# A nanobody interface on alanine–glyoxylate transaminase

The target is alanine–glyoxylate transaminase from the nematode Teladorsagia circumcincta, and the binder is a 114-residue nanobody. All structures and binding effects described here come from computation rather than measurement.

Target sequence: MSDSREGLQYLFKTKSNYTFAVSGTGHAGMECALVNLLERGDVFLVVEIGIWGKRAADLGSRMGATVHTVTAPHGQAVEKEAIEEALAKYKPAVLFVCHGESSTGVQQPLDGLGEACARHGTLLLVDTVASIGGAEFRMDEWGVDCVYAATQKVLNAPPGLAPISFSDKAV

Starting nanobody: QVQLVETGGGLVQPGGSLRLSCTASGFTSSNYLMTWYRQAPGKQRELVAVILYSLGYANYTDSVRGRFTISRDNTKNMVYLQMNSLKPEDTAVYYCNVLGSSSWGQGTQVTVSS

Here is the predicted structure of the unmutated complex.
Amino acid sequence: MSDSREGLQYLFKTKSNYTFAVSGTGHAGMECALVNLLERGDVFLVVEIGIWGKRAADLGSRMGATVHTVTAPHGQAVEKEAIEEALAKYKPAVLFVCHGESSTGVQQPLDGLGEACARHGTLLLVDTVASIGGAEFRMDEWGVDCVYAATQKVLNAPPGLAPISFSDKAV
Amino acid sequence: QVQLVETGGGLVQPGGSLRLSCTASGFTSSNYLMTWYRQAPGKQRELVAVILYSLGYANYTDSVRGRFTISRDNTKNMVYLQMNSLKPEDTAVYYCNVLGSSSWGQGTQVTVSS
Repeated sequence: MSDSREGLQYLFKTKSNYTFAVSGTGHAGMECALVNLLERGDVFLVVEIGIWGKRAADLGSRMGATVHTVTAPHGQAVEKEAIEEALAKYKPAVLFVCHGESSTGVQQPLDGLGEACARHGTLLLVDTVASIGGAEFRMDEWGVDCVYAATQKVLNAPPGLAPISFSDKAV
Repeated sequence: QVQLVETGGGLVQPGGSLRLSCTASGFTSSNYLMTWYRQAPGKQRELVAVILYSLGYANYTDSVRGRFTISRDNTKNMVYLQMNSLKPEDTAVYYCNVLGSSSWGQGTQVTVSS
């Protein structure tokens, strides 16, 4: 397991010791992230640019979180300013962002979001299922508190696993 | 809501061992990260160990690695912390929790002194 953990740490560009894999698809990764980051009554903010955001919002609602979304016109990323306005307004425990939305082909820029979340006391959760290995991702440098992927997108990993990592702040 | 109760603390001499138990209820997923934290007097609570409940993968803070073992029993909804080679600096109240939970139990006191 230690060699596999080091590979996942390299993939996500993190030194976090809280790097694991769960059995299942990217949905299992999403579930693992949300059950460990959200409690009933928490505010959950979702940057909703496609079906993965809709699924995260639905799962958060079923867990008893108060869910808010930030959207943009179809095929467009949400502007950082709109995200920061929502962070200030709703003061969420967790912000969800899908880095690459396979249903629309949209890549959501993440620059500055880690800093914005830190200013508001919010944990930044990023879905990288469609983007990891193809787009740059740097968990520690970008201030991401939880990230997950799926092994069908990760070379040299056993199939049927969803890698996931949690920052020290998230633990 | 997951509810967690810690037991098994006590007074031991340096080099001794204790096994802490955490009784859990209210699980809605097998993918919880179950944790042991500790808090010494005048210090902040610190993570000691974590286990992915579903698959049993574990990790530890450096100061306890090789001495402490976190484990679980899925059939009994139990999480354990086996503490060996105890040192005075391990003296603390130990808490079991789910990662990210803001609800803390009373904990169980571990005191290591000669």

The site includes target strand residues F20, V22 and F166, a helical stretch from E31 to N36, and loop residues such as Y18, E39 and V171. Numbering is sequential along each chain and follows no antibody scheme. Mutations always belong to the binder, and each variant is built on and compared with the best design so far, called the reference.

## Contacts across the three binding loops

The first variant, L55Y, replaces a CDR2 leucine that rests on target V22. Should this mutation be made, recognition of the target is predicted to deteriorate. The tyrosine only grazes target A21 and S23, and although binder residues 57 and 59 gain contacts, the ring may be too bulky to settle here.

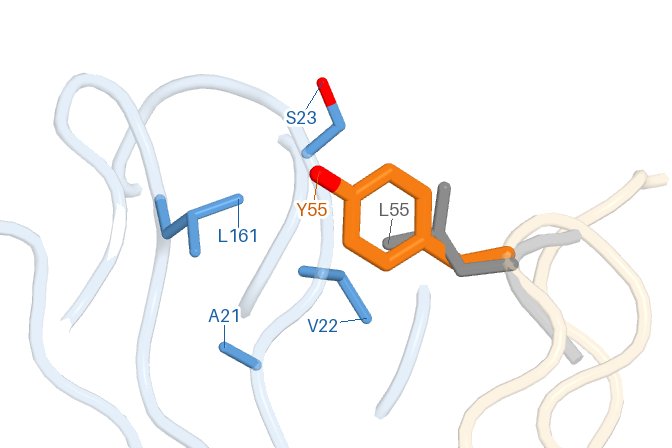
L55Y beside target A21, V22 and S23, with the old side chain gray, the new one orange and target residues blue. Throughout, dashed lines are the polar contacts of just the one model drawn; a bond that most other predictions lack is treated as absent in the text.

S101Q lengthens a CDR3 serine that lightly brushes target E39. When introduced, it improves predicted binding and enters the reference. The glutamine makes equally little contact with E39, so the contacts leave the gain unexplained.

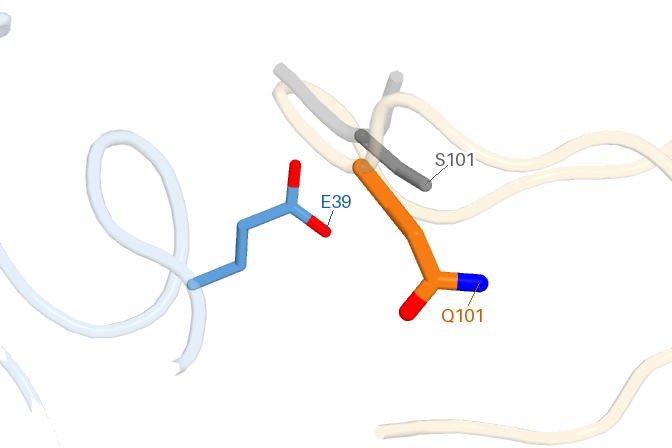
S101Q beside target E39.

S102F changes the neighboring serine, which hydrogen-bonds to target E39 through both backbone and side chain. For this variant, predicted binding is much lower. Only the backbone bond remains, though binder Q101 and S103 pick up contacts with E39. A hydrophobic ring is probably a poor substitute for a hydroxyl beside a carboxylate.

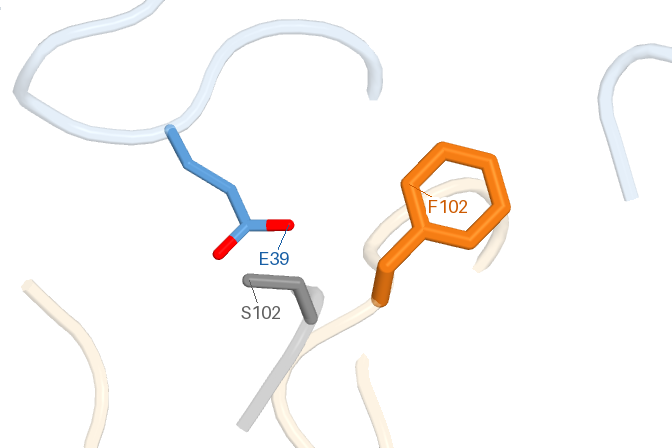
S102F beside target E39.

In CDR1, S29W replaces a serine that hydrogen-bonds to target E31 and lies against V35. Should tryptophan take its place, recognition is expected to deteriorate sharply. The new residue holds no stable contact with the target, suggesting that it cannot fit where the small hydroxyl sat.

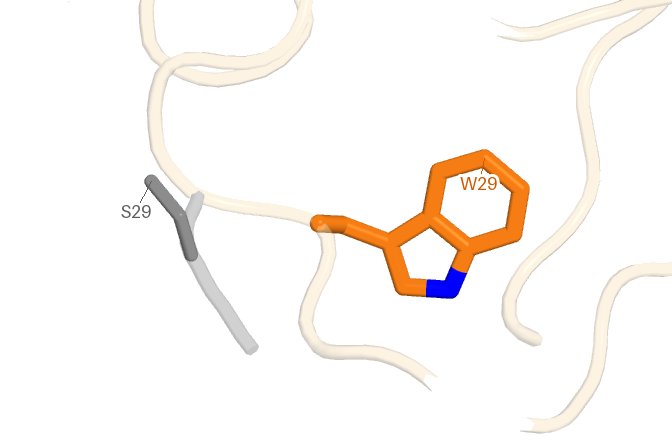
S29W, with the old binder laid onto the new pose and no target residue near enough to draw.

L99F enlarges a CDR3 leucine lodged against target N36, F166 and V171. When introduced, it impairs modelled binding. The phenylalanine keeps these partners and adds A170, so additional contact is not sufficient; a flat ring may fit less well than a branched chain.

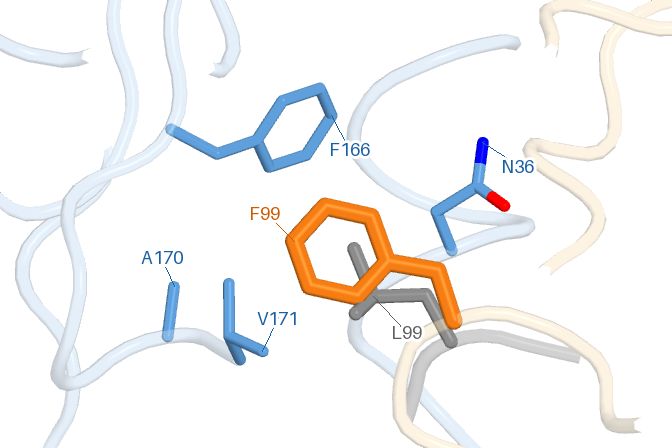
L99F among target N36, F166, A170 and V171.

## The target helix and its flanks

One variant combines L33I, G100L and S102D. In the reference, binder L33 contacts target F20, N36 and F166, G100 skims N36 and E39, and S102 bonds to E39. For this combination, predicted binding is much lower. The isoleucine preserves its contacts and the new leucine reaches target L37, F166, A170 and V171, but the aspartate puts negative charge near E39. Repulsion is plausible, although no mutation is isolated.

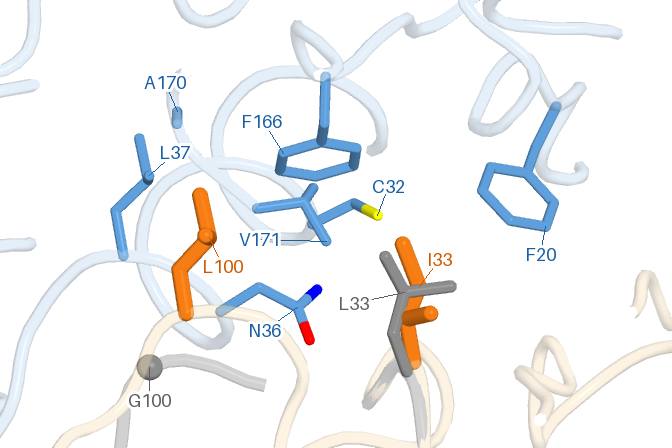
L33I and G100L near target F20, N36, L37, F166 and V171.

N31Q, L55F and L99Q also come together. Binder N31 hydrogen-bonds to target E31 and N36 and touches V22 and C32, while L55 meets V22 and L99 meets N36, F166 and V171. Should all three be replaced, recognition is predicted to deteriorate severely. No reliable binding arrangement emerges, so the loss cannot be traced to particular contacts.

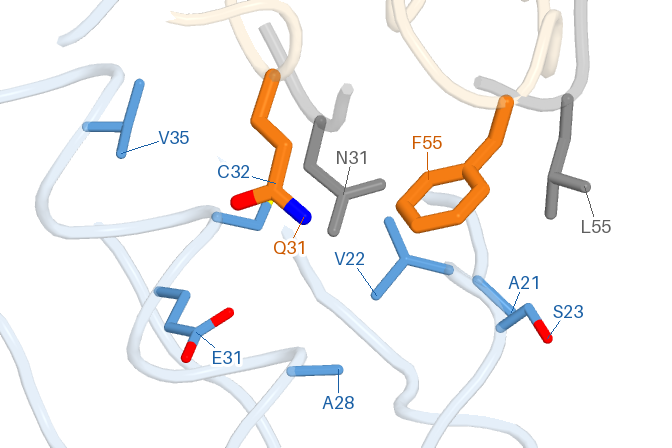
N31Q and L55F near target V22, E31, C32 and V35.

N31D, S54G and S102D alter the same asparagine, a CDR2 serine without lasting target contact, and the serine bonded to target E39. When introduced together, they greatly impair predicted binding. The placement of the binder is again uncertain. Both aspartates replace partners of target glutamates, which makes repulsion a reasonable but unconfirmed explanation.

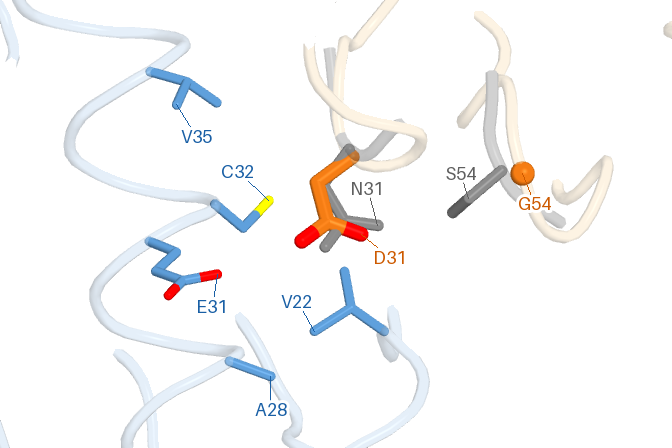
N31D and S54G near target V22, E31, C32 and V35.

## The strand surface and the CDR3 contacts

L52V shortens a CDR2 leucine that lies against target V22. For this mutation, computed binding is lower. The valine touches F20 instead, while binder S29 and L99 lose contact with target V35 and N36, respectively. The shorter chain may fill the space less well and shift the surrounding interface.

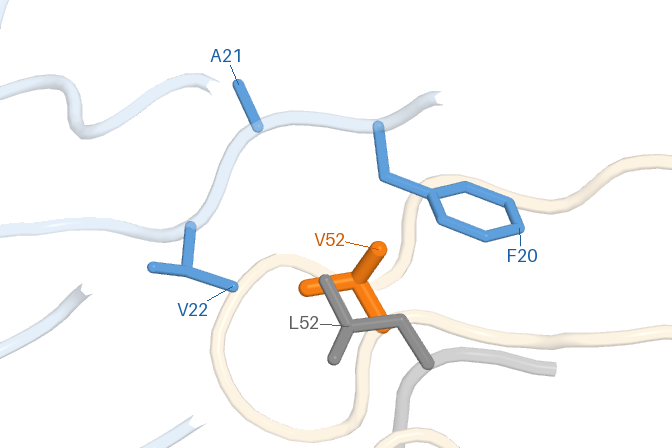
L52V beside target F20, A21 and V22.

L99N puts an amide in place of the leucine against target N36, F166 and V171. Should it be made, recognition is expected to deteriorate. The asparagine hydrogen-bonds to the backbone of target N36 and A170 but loses F166. The new bonds apparently do not repay the lost hydrophobic packing.

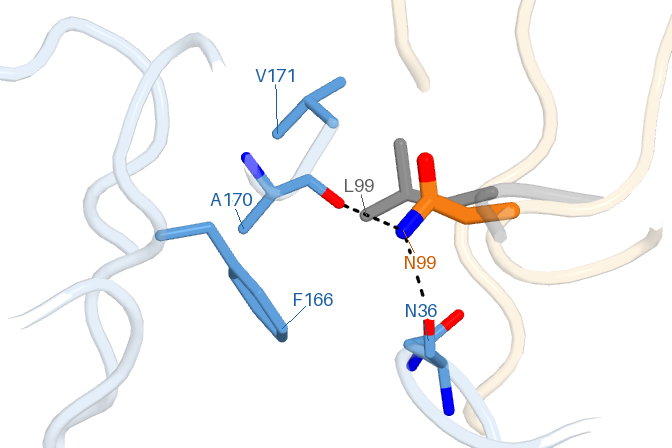
L99N among target N36, F166, A170 and V171.

G100S adds a side chain to the glycine that skims target N36 and E39. When introduced, it improves predicted binding and joins S101Q in the reference. The serine hydrogen-bonds to the backbone of target V35 and nestles against N36 and L37. It probably anchors CDR3 to the end of the helix with little added bulk.

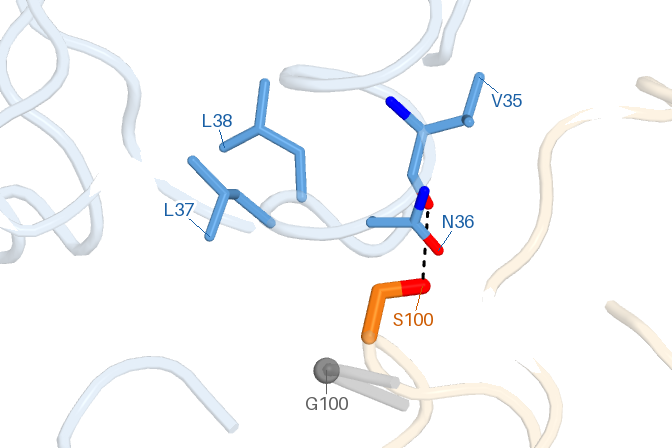
G100S beside target V35, N36, L37 and L38.

S102E replaces the serine bonded to target E39. For this variant, predicted binding is lower. As with phenylalanine, the backbone bond survives and the side-chain bond disappears. The likely common cause is loss of the hydroxyl, which can donate a hydrogen bond to the carboxylate.

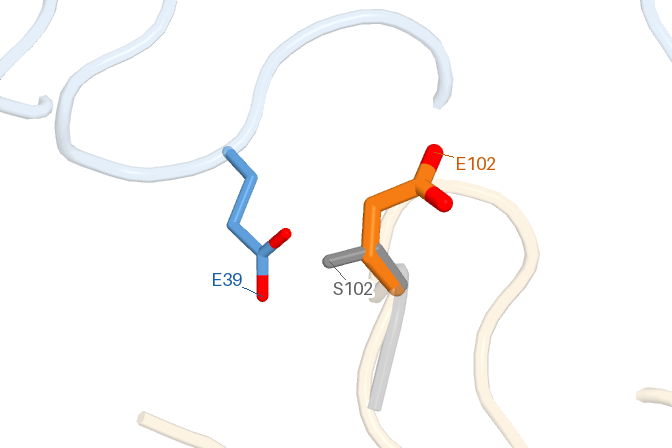
S102E beside target E39.

## CDR2 and the amino-terminal region of the target

N59Q extends an asparagine that hydrogen-bonds to the backbone of target N17 and touches N17 and Y18. Should it be made, recognition is predicted to continue essentially unaltered, so the reference stands. The glutamine gives up the bond but also reaches target R5 and F20, apparently an even exchange.

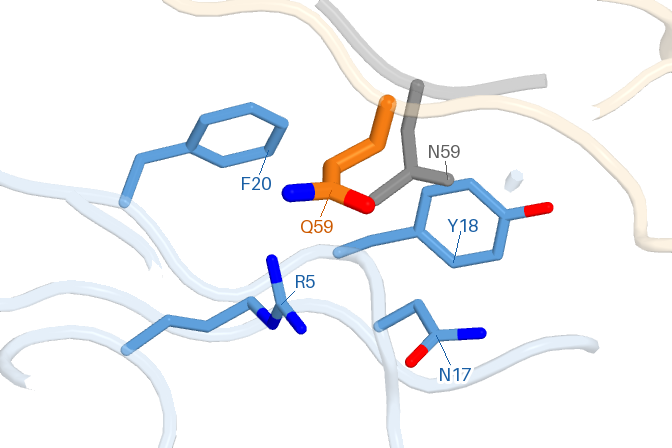
N59Q among target R5, N17, Y18 and F20.

L55T substitutes a small polar residue for the leucine on target V22. When introduced, it has little effect on modelled binding and is not retained. The threonine merely brushes target A21, while binder Y57 gains hydrogen bonds to R5 and the N17 backbone. The V22 contact thus seems replaceable here, consistent with bulk being the difficulty for tyrosine.

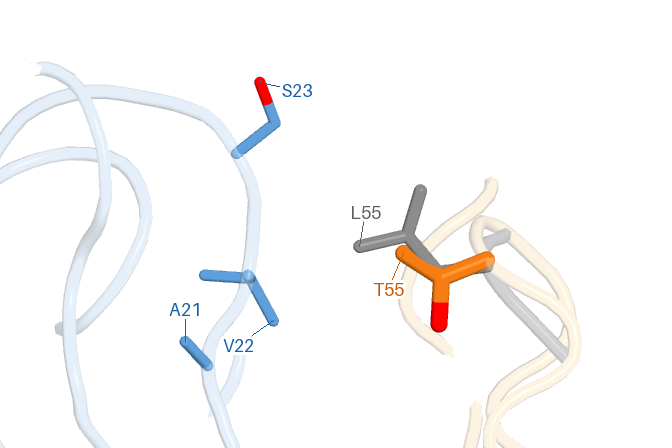
L55T beside target A21, V22 and S23.

L55T and N59Q are then combined with Y57E, which replaces a tyrosine lying against target M1 and F20. For this combination, predicted binding is higher, and all three mutations enter the reference. The glutamate keeps F20 and hydrogen-bonds to the backbone of target A21, while T55 and Q59 make the same contacts as they do singly. Since those two are neutral alone, the gain may come from the new bond, but Y57E is never tested by itself and could depend on its companions.

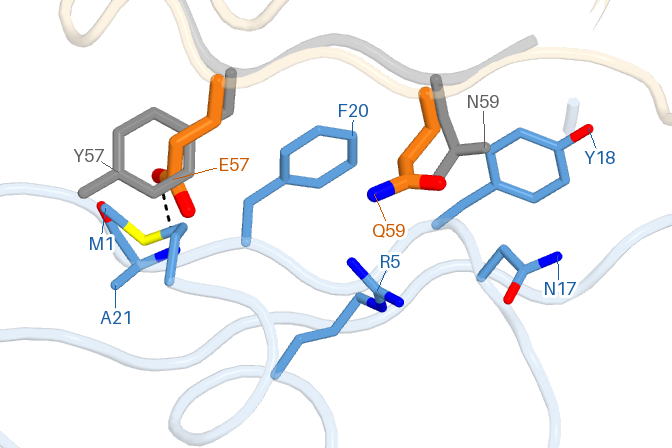
N59Q and Y57E near target M1, R5, N17, Y18, F20 and A21.

## The surface around target F166

L99K places a charge where leucine meets target N36, F166 and V171. Should it be made, recognition is predicted to deteriorate markedly. The lysine touches only A170 and V171, and binder S102 loses its side-chain bond to target E39. A charged group is probably ill suited to this largely hydrophobic patch.

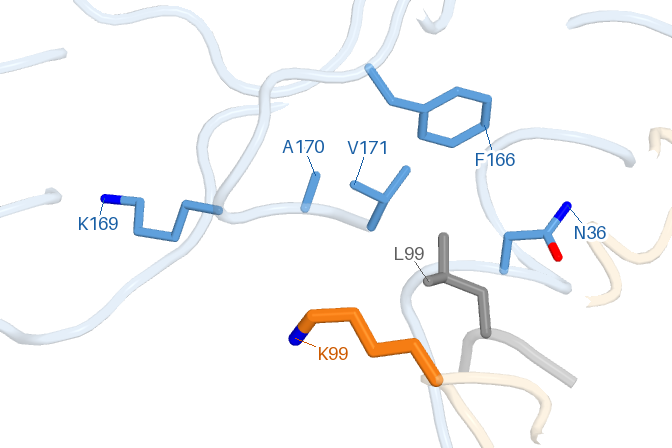
L99K near target N36, F166, K169, A170 and V171.

L52W enlarges the leucine that now touches both target F20 and V22. When introduced, it impairs predicted binding. The tryptophan additionally reaches target C32 and F166, but binder S29 and N31 both lose their hydrogen bonds to target E31. The ring seems to gain packing by displacing CDR1.

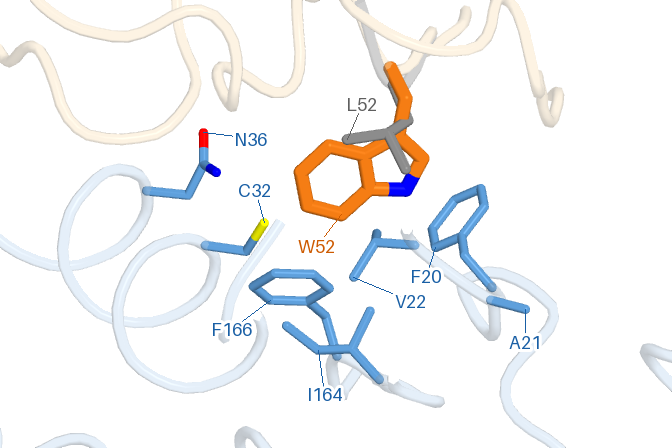
L52W among target F20, V22, C32 and F166.

## What the target asks of a binder

The best design carries L55T, Y57E, N59Q, G100S and S101Q. Its interface is modelled with confidence, and its predicted binding is far better than that of the starting nanobody.

Final nanobody: QVQLVETGGGLVQPGGSLRLSCTASGFTSSNYLMTWYRQAPGKQRELVAVILYSTGEAQYTDSVRGRFTISRDNTKNMVYLQMNSLKPEDTAVYYCNVLSQSSWGQGTQVTVSS

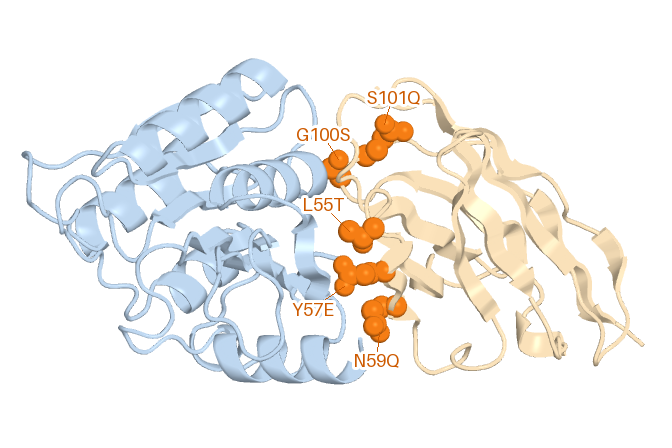
The final complex, with the target pale blue, the binder pale orange and side chains that differ from the start as orange spheres.

The predictions favor medium-sized aliphatic side chains over the hydrophobic surface formed by target Y18, F20, V22, F166 and V171. Binder L33, L47, V50, L52 and L99 cover it, and leucine outperforms every alternative tried at 52 and 99.

Around this core, they favor small, neutral hydrogen-bonding residues: binder S29 and N31 against target E31, S100 against the V35 backbone, and S102 against E39. Glutamine is preferred to serine at binder position 101, for no evident structural reason, and T55, E57 and Q59 are favored as a set.

The changes to avoid, on these predictions, are aromatic rings at binder positions 29, 52, 55, 99 and 102, polar or charged residues at 99, and probably acidic residues facing target E31 or E39. Additional contacts are of doubtful value when they cost the hydrogen bonds to these two glutamates.